A tyrosine on a helix of the ribosomal silencing factor RsfS, from Micrococcaceae, offers a binder both an aromatic ring and a hydroxyl. The site around it combines hydrophobic side chains with charged ones.

The target sequence is: MAITELVLSELRTAASAAADKLATNIVGLDVGERLGITDAFLVCSAPSERQIGAIVDEVERQLKEQHDSSPLRREGRGSGTWVLLDYGHMVVHVQHEEERAVYGLDRLYADVAKVDLQLPAEQ

The starting binder, a nanobody, is: QVQLQESGGGLVQAGGSLRLSCAASGSITKDFILTWYRQAPGKQREWVATMRGEDDILYASSVEGRFTLSRDNAKNTVYLQMNSLKPEDTAVYYCNLLYEIHRYWGQGTQVTVSS

Here is the predicted structure of the unmutated complex.
């Protein structure tokens, strides 16, 4: 894993926030060597636009509270099947399950390392 | 910065063919995801087809077997070949590009299929 401890800590916060709002298929992708413009993607899914909004709100809240971090840019304008939060060093993708299947970011980046998000399965 | 230009729409009789193009301006690599959507008046946007990288192509069941995606990497262009067109295919067709950390939309091209 080539990402910094700071980026890793923020990724884990974002992943935990998404899990708290029941996001599914939460994956961290170490894309820095391939892209250069950012270090990591966090990708997750939900079955409705309302739940996507709840996930986005919680991710932003916890990153602000725990890391004083706010997105540089948002796409999806709060009413869509795919919200993108650009934090510079990482990008968070929250997608409807259907968009997740169509776009398949984890398939496009299948050869990059996956980040250990330390999400509780049995904690 | 990337801009998308759709072209190739028009009026065609049922059973005919059109080829749509989605050309990306700017310096981009081959690692992108390009999706065609369509939207008829008064209806929600409908997914048509997606190309993920060079060889991972998916089609909606309503168009599979009739529509084919291809790419010309030298021109940064993805083509949607539409054969055996039906009046139900009438819509504005949009391309969407995910490249690196940005999503880009074209402005759409009208396809009208008359009987």
């Amino acid at each position: 894993m080539a990402i910094t401890e700071l980026v890793l800590s923020e990724l884990r916060t974002a992943a935990s926030a998404a899990a708290d709002k029941l996001a599914t298929n939460i994956v961290g992708l170490d894309v820095g060597e391939r892209l250069g413009i950012t270090d990591a993607f966090l990708v997750c899914s939900a079955p409705s636009e309302r739940q996507i909004g709840a996930i986005v709100d919680e991710v932003e809240r916890q990153l602000k509270e725990q890391h004083d971090s706010s997105p540089l840019r948002r796409e999806g304008r709060g009413s869509g099947t795919w919200v993108l939060l650009d934090y510079g060093h990482m990008v968070v993708h929250v997608q409807h399950e259907e968009e997740r299947a169509v776009y398949g970011l984890d398939r496009l980046y299948a050869d990059v390392a996956k980040v250990d998000l330390q999400l509780p399965a049995e904690q | 910065q990337v801009q998308l230009q759709e072209s190739g729409g028009g009026l065609v009789q049922a059973g005919g063919s059109l080829r749509l193009s989605c050309a990306a301006s700017g310096s981009i690599t081959k690692d992108f995801i390009l999706t065609w959507y369509r939207q008829a008046p008064g209806k929600q946007r409908e997914w048509v087809a997606t190309m993920r990288g060079e060889d991972d192509i998916l089609y909606a069941s309503s168009v599979e077997g009739r529509f084919t995606l291809s790419r010309d990497n030298a021109k940064n262009t993805v083509y949607l070949q539409m054969n055996s067109l039906k009046p139900e295919d009438t819509a504005v067709y949009y391309c969407n590009l995910l490249y690196e950390i940005h999503r880009y939309w074209g402005q759409g091209t009208q396809v009208t299929v008359s009987s």

Every structure and outcome here comes from prediction rather than experiment. Numbering runs sequentially along each chain, not by an antibody scheme. The tyrosine is target Y103, and residues not marked as the target's belong to the binder. Each mutant is built on and compared with the baseline, the best design so far.

Q: What do T50V in CDR2 and E100L in CDR3 do together?

A: Predicted binding is stronger, and this mutant becomes the baseline. Position 50 still rests against target V102, and position 100 against target I37. Both partners are hydrophobic, so nonpolar side chains plausibly suit them, though neither substitution is tested alone.

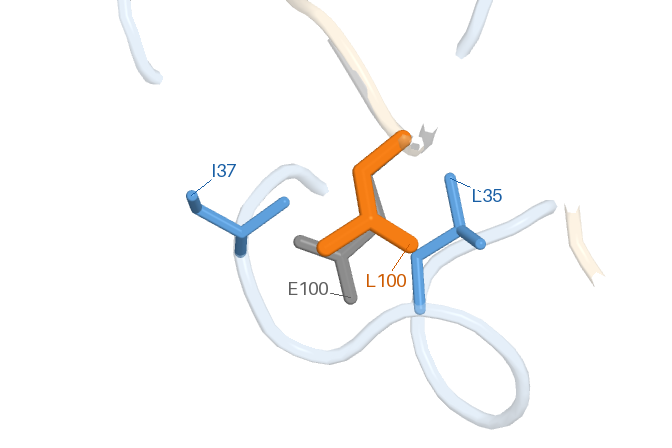
E100L beside target L35 and I37, with the old side chain gray, the new one orange and target residues blue. These views use one predicted model apiece and draw its polar contacts as dashes; the text goes by what most predictions agree on, which may be fewer bonds.

Q: How do D31N and I33A in CDR1 fare with R103Y in CDR3?

A: Predicted affinity falls sharply. The salt bridges from D31 to target R34 and from R103 to target E75 disappear. Alanine at 33 still meets target Y103 but no longer reaches target L105 or L108. Any of these losses could contribute.

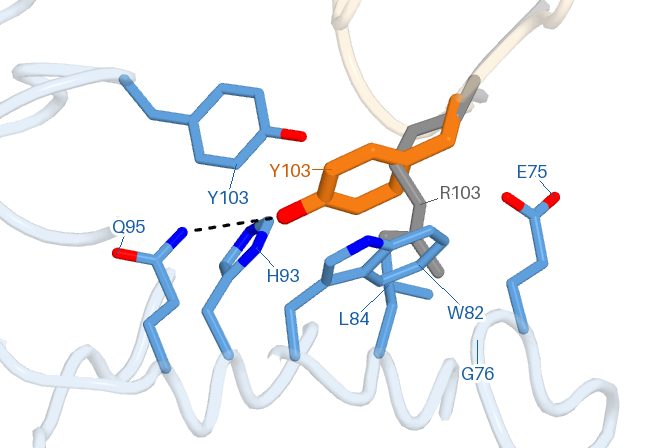
Binder R103Y near target E75, G76 and W82.

Q: What about L100Y?

A: It comes out behind in the prediction. Tyrosine keeps the contact with target I37 and adds target L35, so the contacts do not explain the setback. Leucine stays.

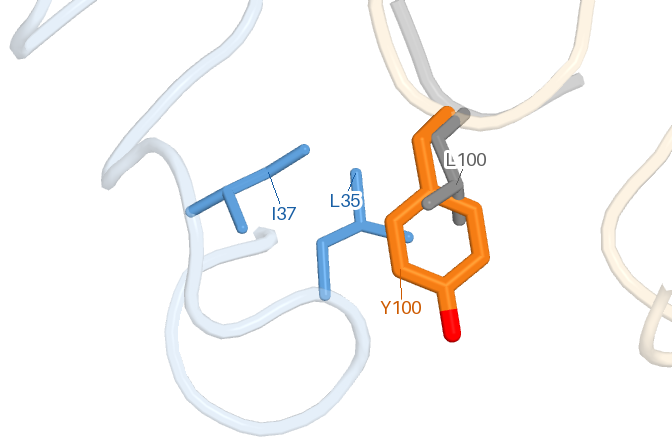
L100Y beside target L35 and I37.

Q: What follows from R52Y in CDR2?

A: The modelled interface deteriorates. Tyrosine removes a positive charge near target R107 and lies against target V102 and G104, but the hydrogen bond to the target Y103 backbone goes, as does R103's backbone bond to target E75. Those bonds may matter more than relieving the repulsion.

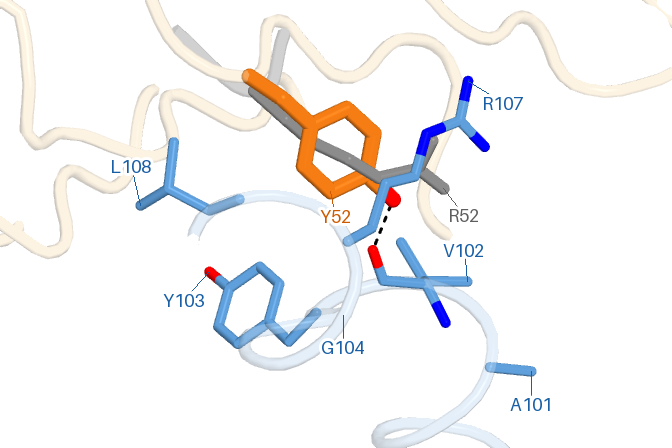
R52Y among target V102, Y103, G104 and R107.

Q: And G53D, next door?

A: Predicted binding is weaker. Glycine grazes target L108, whereas aspartate finds no lasting partner. New hydrogen bonds form elsewhere, but D31 and I33 lose some packing. The loop may need glycine's small size or flexibility.

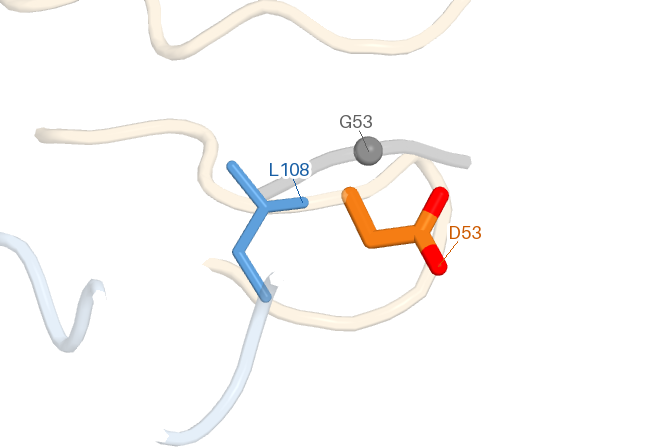
G53D near target L108.

Q: What happens with F32L and I33T in CDR1, plus L100Q?

A: The calculation disfavors this mutant. Position 32 remains peripheral. Threonine at 33 hydrogen-bonds to the target Y103 backbone but gives up target L105 and L108, while glutamine at 100 lies against target L35 and I37. Polar groups may be a poor match for these hydrophobic surfaces.

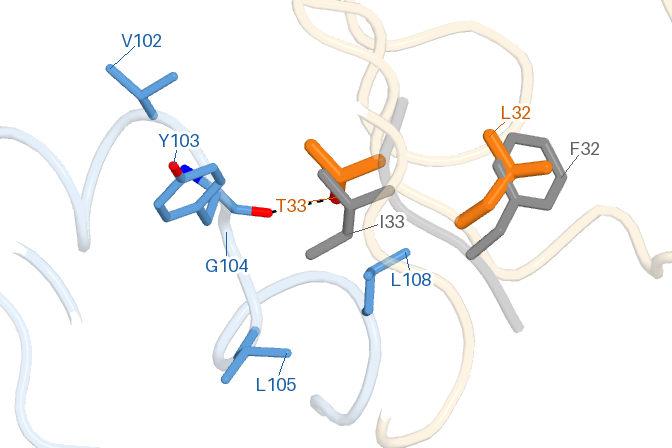
I33T and F32L with target Y103, L105 and L108.

Q: How does T35S in CDR1 compare?

A: Predicted affinity falls. Threonine only brushes target Y103, whereas serine hydrogen-bonds to it, as N96 now does, and framework Y37 gains a bond to target E99. The contacts leave this result unexplained, and extra hydrogen bonds are evidently no guarantee of progress.

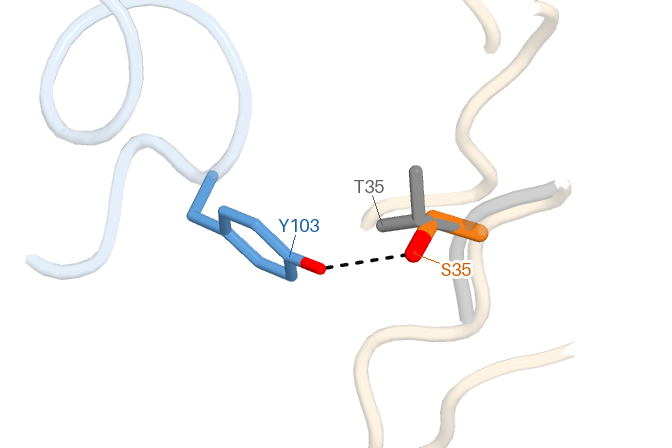
T35S beside target Y103.

Q: What is the effect of F32Y, D56E and I101P, spread across the CDRs?

A: The mutant comes out far behind in the prediction, with no reliable placement on the target. In the baseline, D56 pairs with target R107, while I101 nestles against target I37, F41 and V91 and makes a backbone hydrogen bond to target R73. Proline lacks an amide hydrogen and constrains the backbone, making it a suspect, though its effect is not isolated.

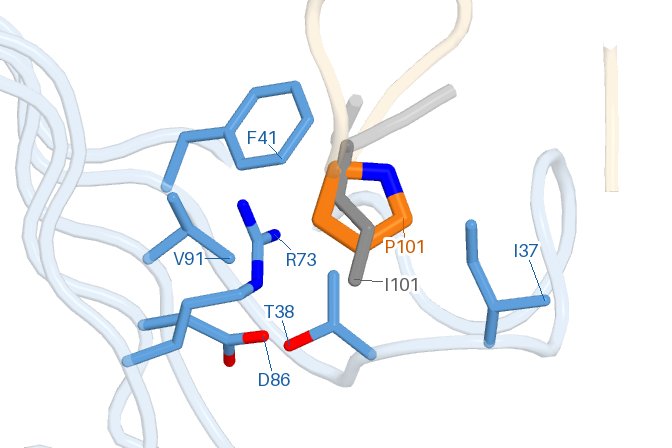
I101P with target I37, F41, R73 and V91.

Q: What does pairing I33D with L98F in CDR3 do?

A: Predicted binding is much weaker, and the binder's position is too uncertain to assign contacts. In the baseline, I33 touches target Y103, L105 and L108, and L98 touches target W82 and L105. Burying aspartate's charge there would probably be costly, but this pair cannot separate the substitutions.

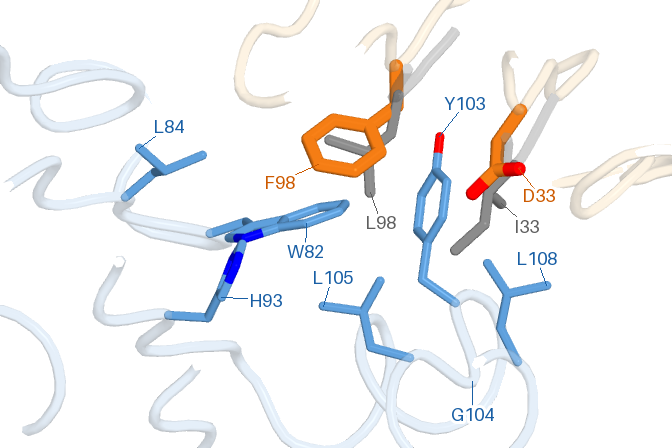
I33D and L98F with target W82, Y103, L105 and L108.

Q: How do D31Y and R103Y fare together?

A: The calculation strongly disfavors them. Y31 touches target L35 and Y109 and hydrogen-bonds to target D111, while the binder's new Y103 lies against target E75 and W82. The salt bridges to target R34 and E75 are again lost, and the new contacts apparently cannot replace them.

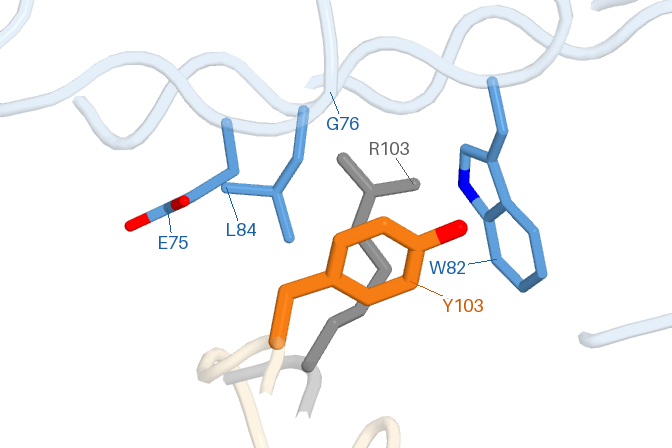
Binder R103Y beside target E75, W82 and L84.

Q: What about I33V, combined with L98F and H102R in CDR3?

A: The modelled interface improves, and all three enter the baseline. F98 keeps target W82 and L105 and also reaches target F41, H93 and Y103, apparently filling an aromatic pocket. V33 retains only target Y103. R102 lies against target R73 despite their like charges, without histidine's hydrogen bond. The credit is shared, but phenylalanine's acceptance here suggests that aspartate is the problem in the I33D mutant.

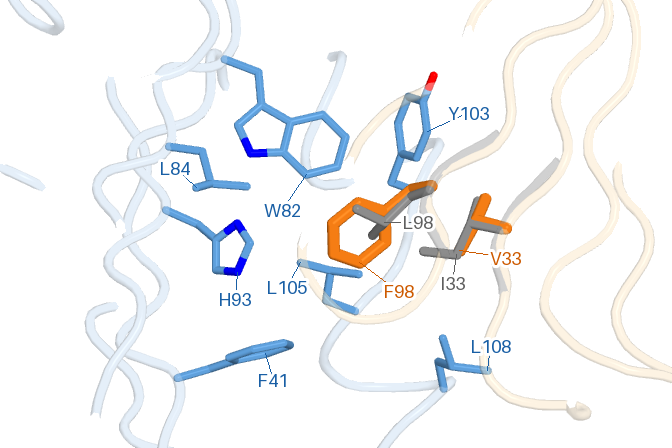
L98F and I33V among target F41, W82, H93, Y103 and L105.

Q: What comes of V33I, V50T and R102Y?

A: Predicted affinity is about unchanged, and the baseline stays. Isoleucine regains target L105 and L108, threonine still meets target V102, and tyrosine rests on target R73 without the repulsion. R103 loses its backbone bond to target E75. These positions may tolerate the swaps, or gains and losses may cancel.

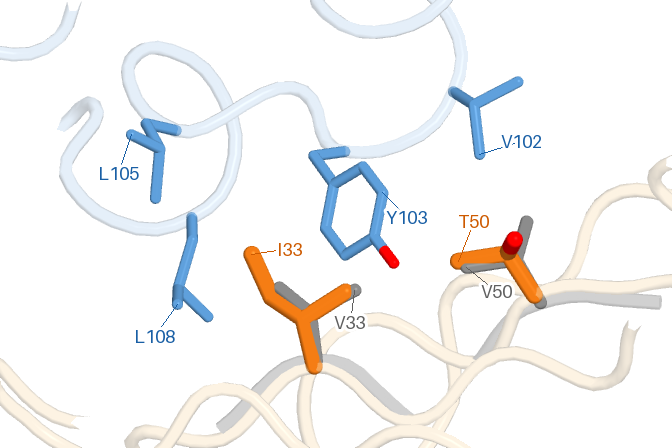
V33I and V50T with target V102, Y103, L105 and L108.

Q: What do N96Y, F98L and R102L, all in CDR3, do?

A: The modelled interface deteriorates markedly. Y96 touches target Y103 but lacks asparagine's hydrogen bond to it, L98 keeps only target W82, and L102 hardly reaches target R73. Neighboring R103 also loses some contact with target E75 and W82. A less well filled pocket is one plausible cause among several.

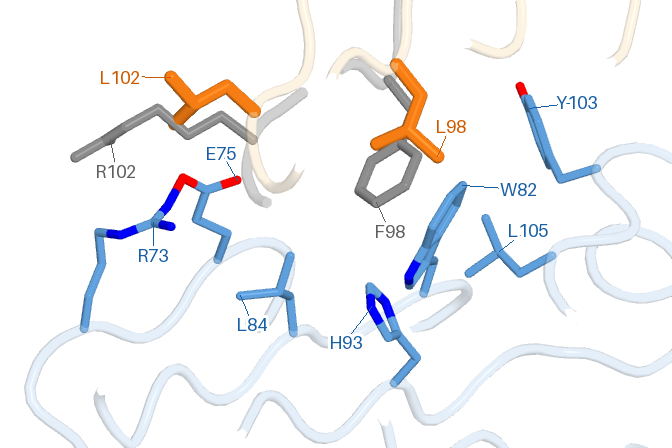
F98L and R102L near target R73, E75, W82 and Y103.

Q: How does F32R in CDR1 compare?

A: Predicted affinity rises, and arginine joins the baseline. Both side chains merely skim target L108, and the only other difference is that R52 stops resting against target Y103. The gain belongs to this substitution, but the contacts do not account for it.

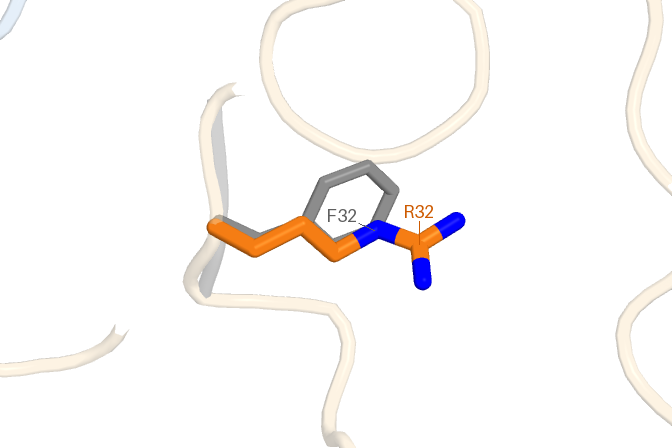
F32R, with no target residue close enough to be drawn.

Q: What happens with R32F and F98Y?

A: Predicted binding is far weaker. Position 32 stays peripheral, but its reversion undoes a favored substitution. Y98 holds target W82, H93 and L105 while losing target F41 and Y103, and T35 loses its hydrogen bond to target Y103. The pocket may accommodate the added hydroxyl poorly, though F98Y is not tested alone.

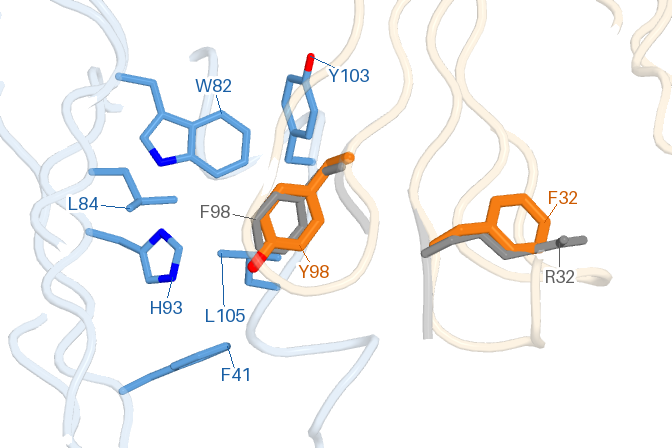
F98Y and R32F with target F41, W82, H93 and Y103.

Q: And L100T with I101L?

A: This mutant comes out well behind in the prediction. Threonine still meets target I37. Leucine at 101 keeps most of isoleucine's contacts but loses target T38, and F98 exchanges target F41 for target L84. Polarity at 100, altered branching at 101, or both may unsettle the loop.

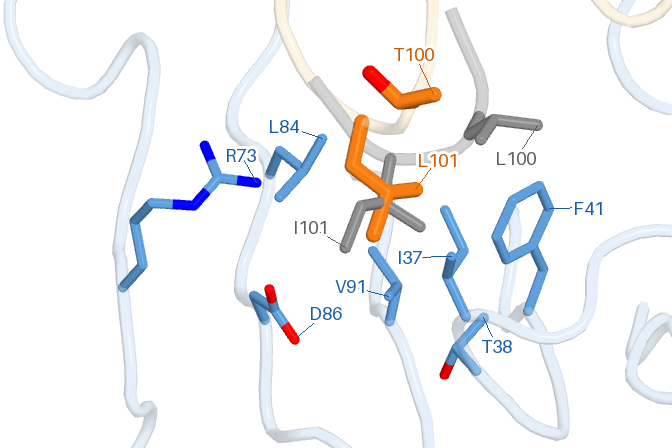
I101L and L100T among target I37, T38, F41 and V91.

The best design is the F32R mutant, which also carries I33V, T50V, L98F, E100L and H102R. Its predicted binding is far stronger than the starting nanobody's, and its interface is modelled with confidence.

Its sequence is: QVQLQESGGGLVQAGGSLRLSCAASGSITKDRVLTWYRQAPGKQREWVAVMRGEDDILYASSVEGRFTLSRDNAKNTVYLQMNSLKPEDTAVYYCNLFYLIRRYWGQGTQVTVSS

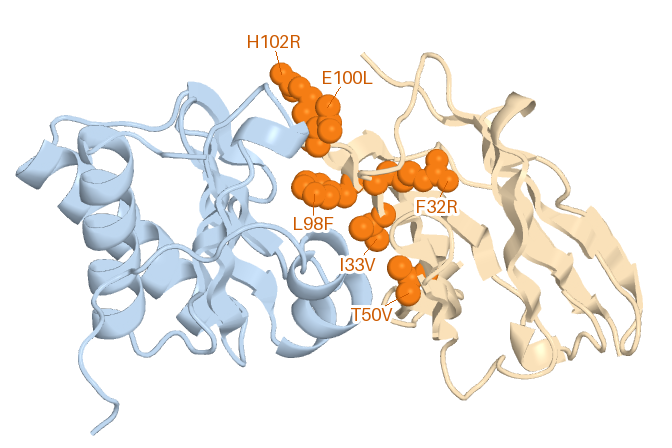
The final complex, with the target pale blue, the binder pale orange and side chains that differ from the start as orange spheres.

Against this target, the predictions favor a hydrophobic center in CDR3: phenylalanine at 98 among target F41, W82, H93, Y103 and L105, leucine at 100 on target I37, and isoleucine at 101 against target I37, F41 and V91. Valine or isoleucine suits position 33, while W47 and a small branched residue at 50 cover target V102.

Around that center, they favor keeping the salt bridges from D31, D56 and R103 to target R34, R107 and E75, respectively. T35, Y37 and N96 hydrogen-bond to target Y103, and R52 to the nearby target backbone. Arginine at 32 and glycine at 53 are preferred despite little direct contact. The calculation disfavors mutants that remove those charge pairs, put polar groups at 33, 98 or 100, or replace I101, although most of that evidence comes from combined substitutions.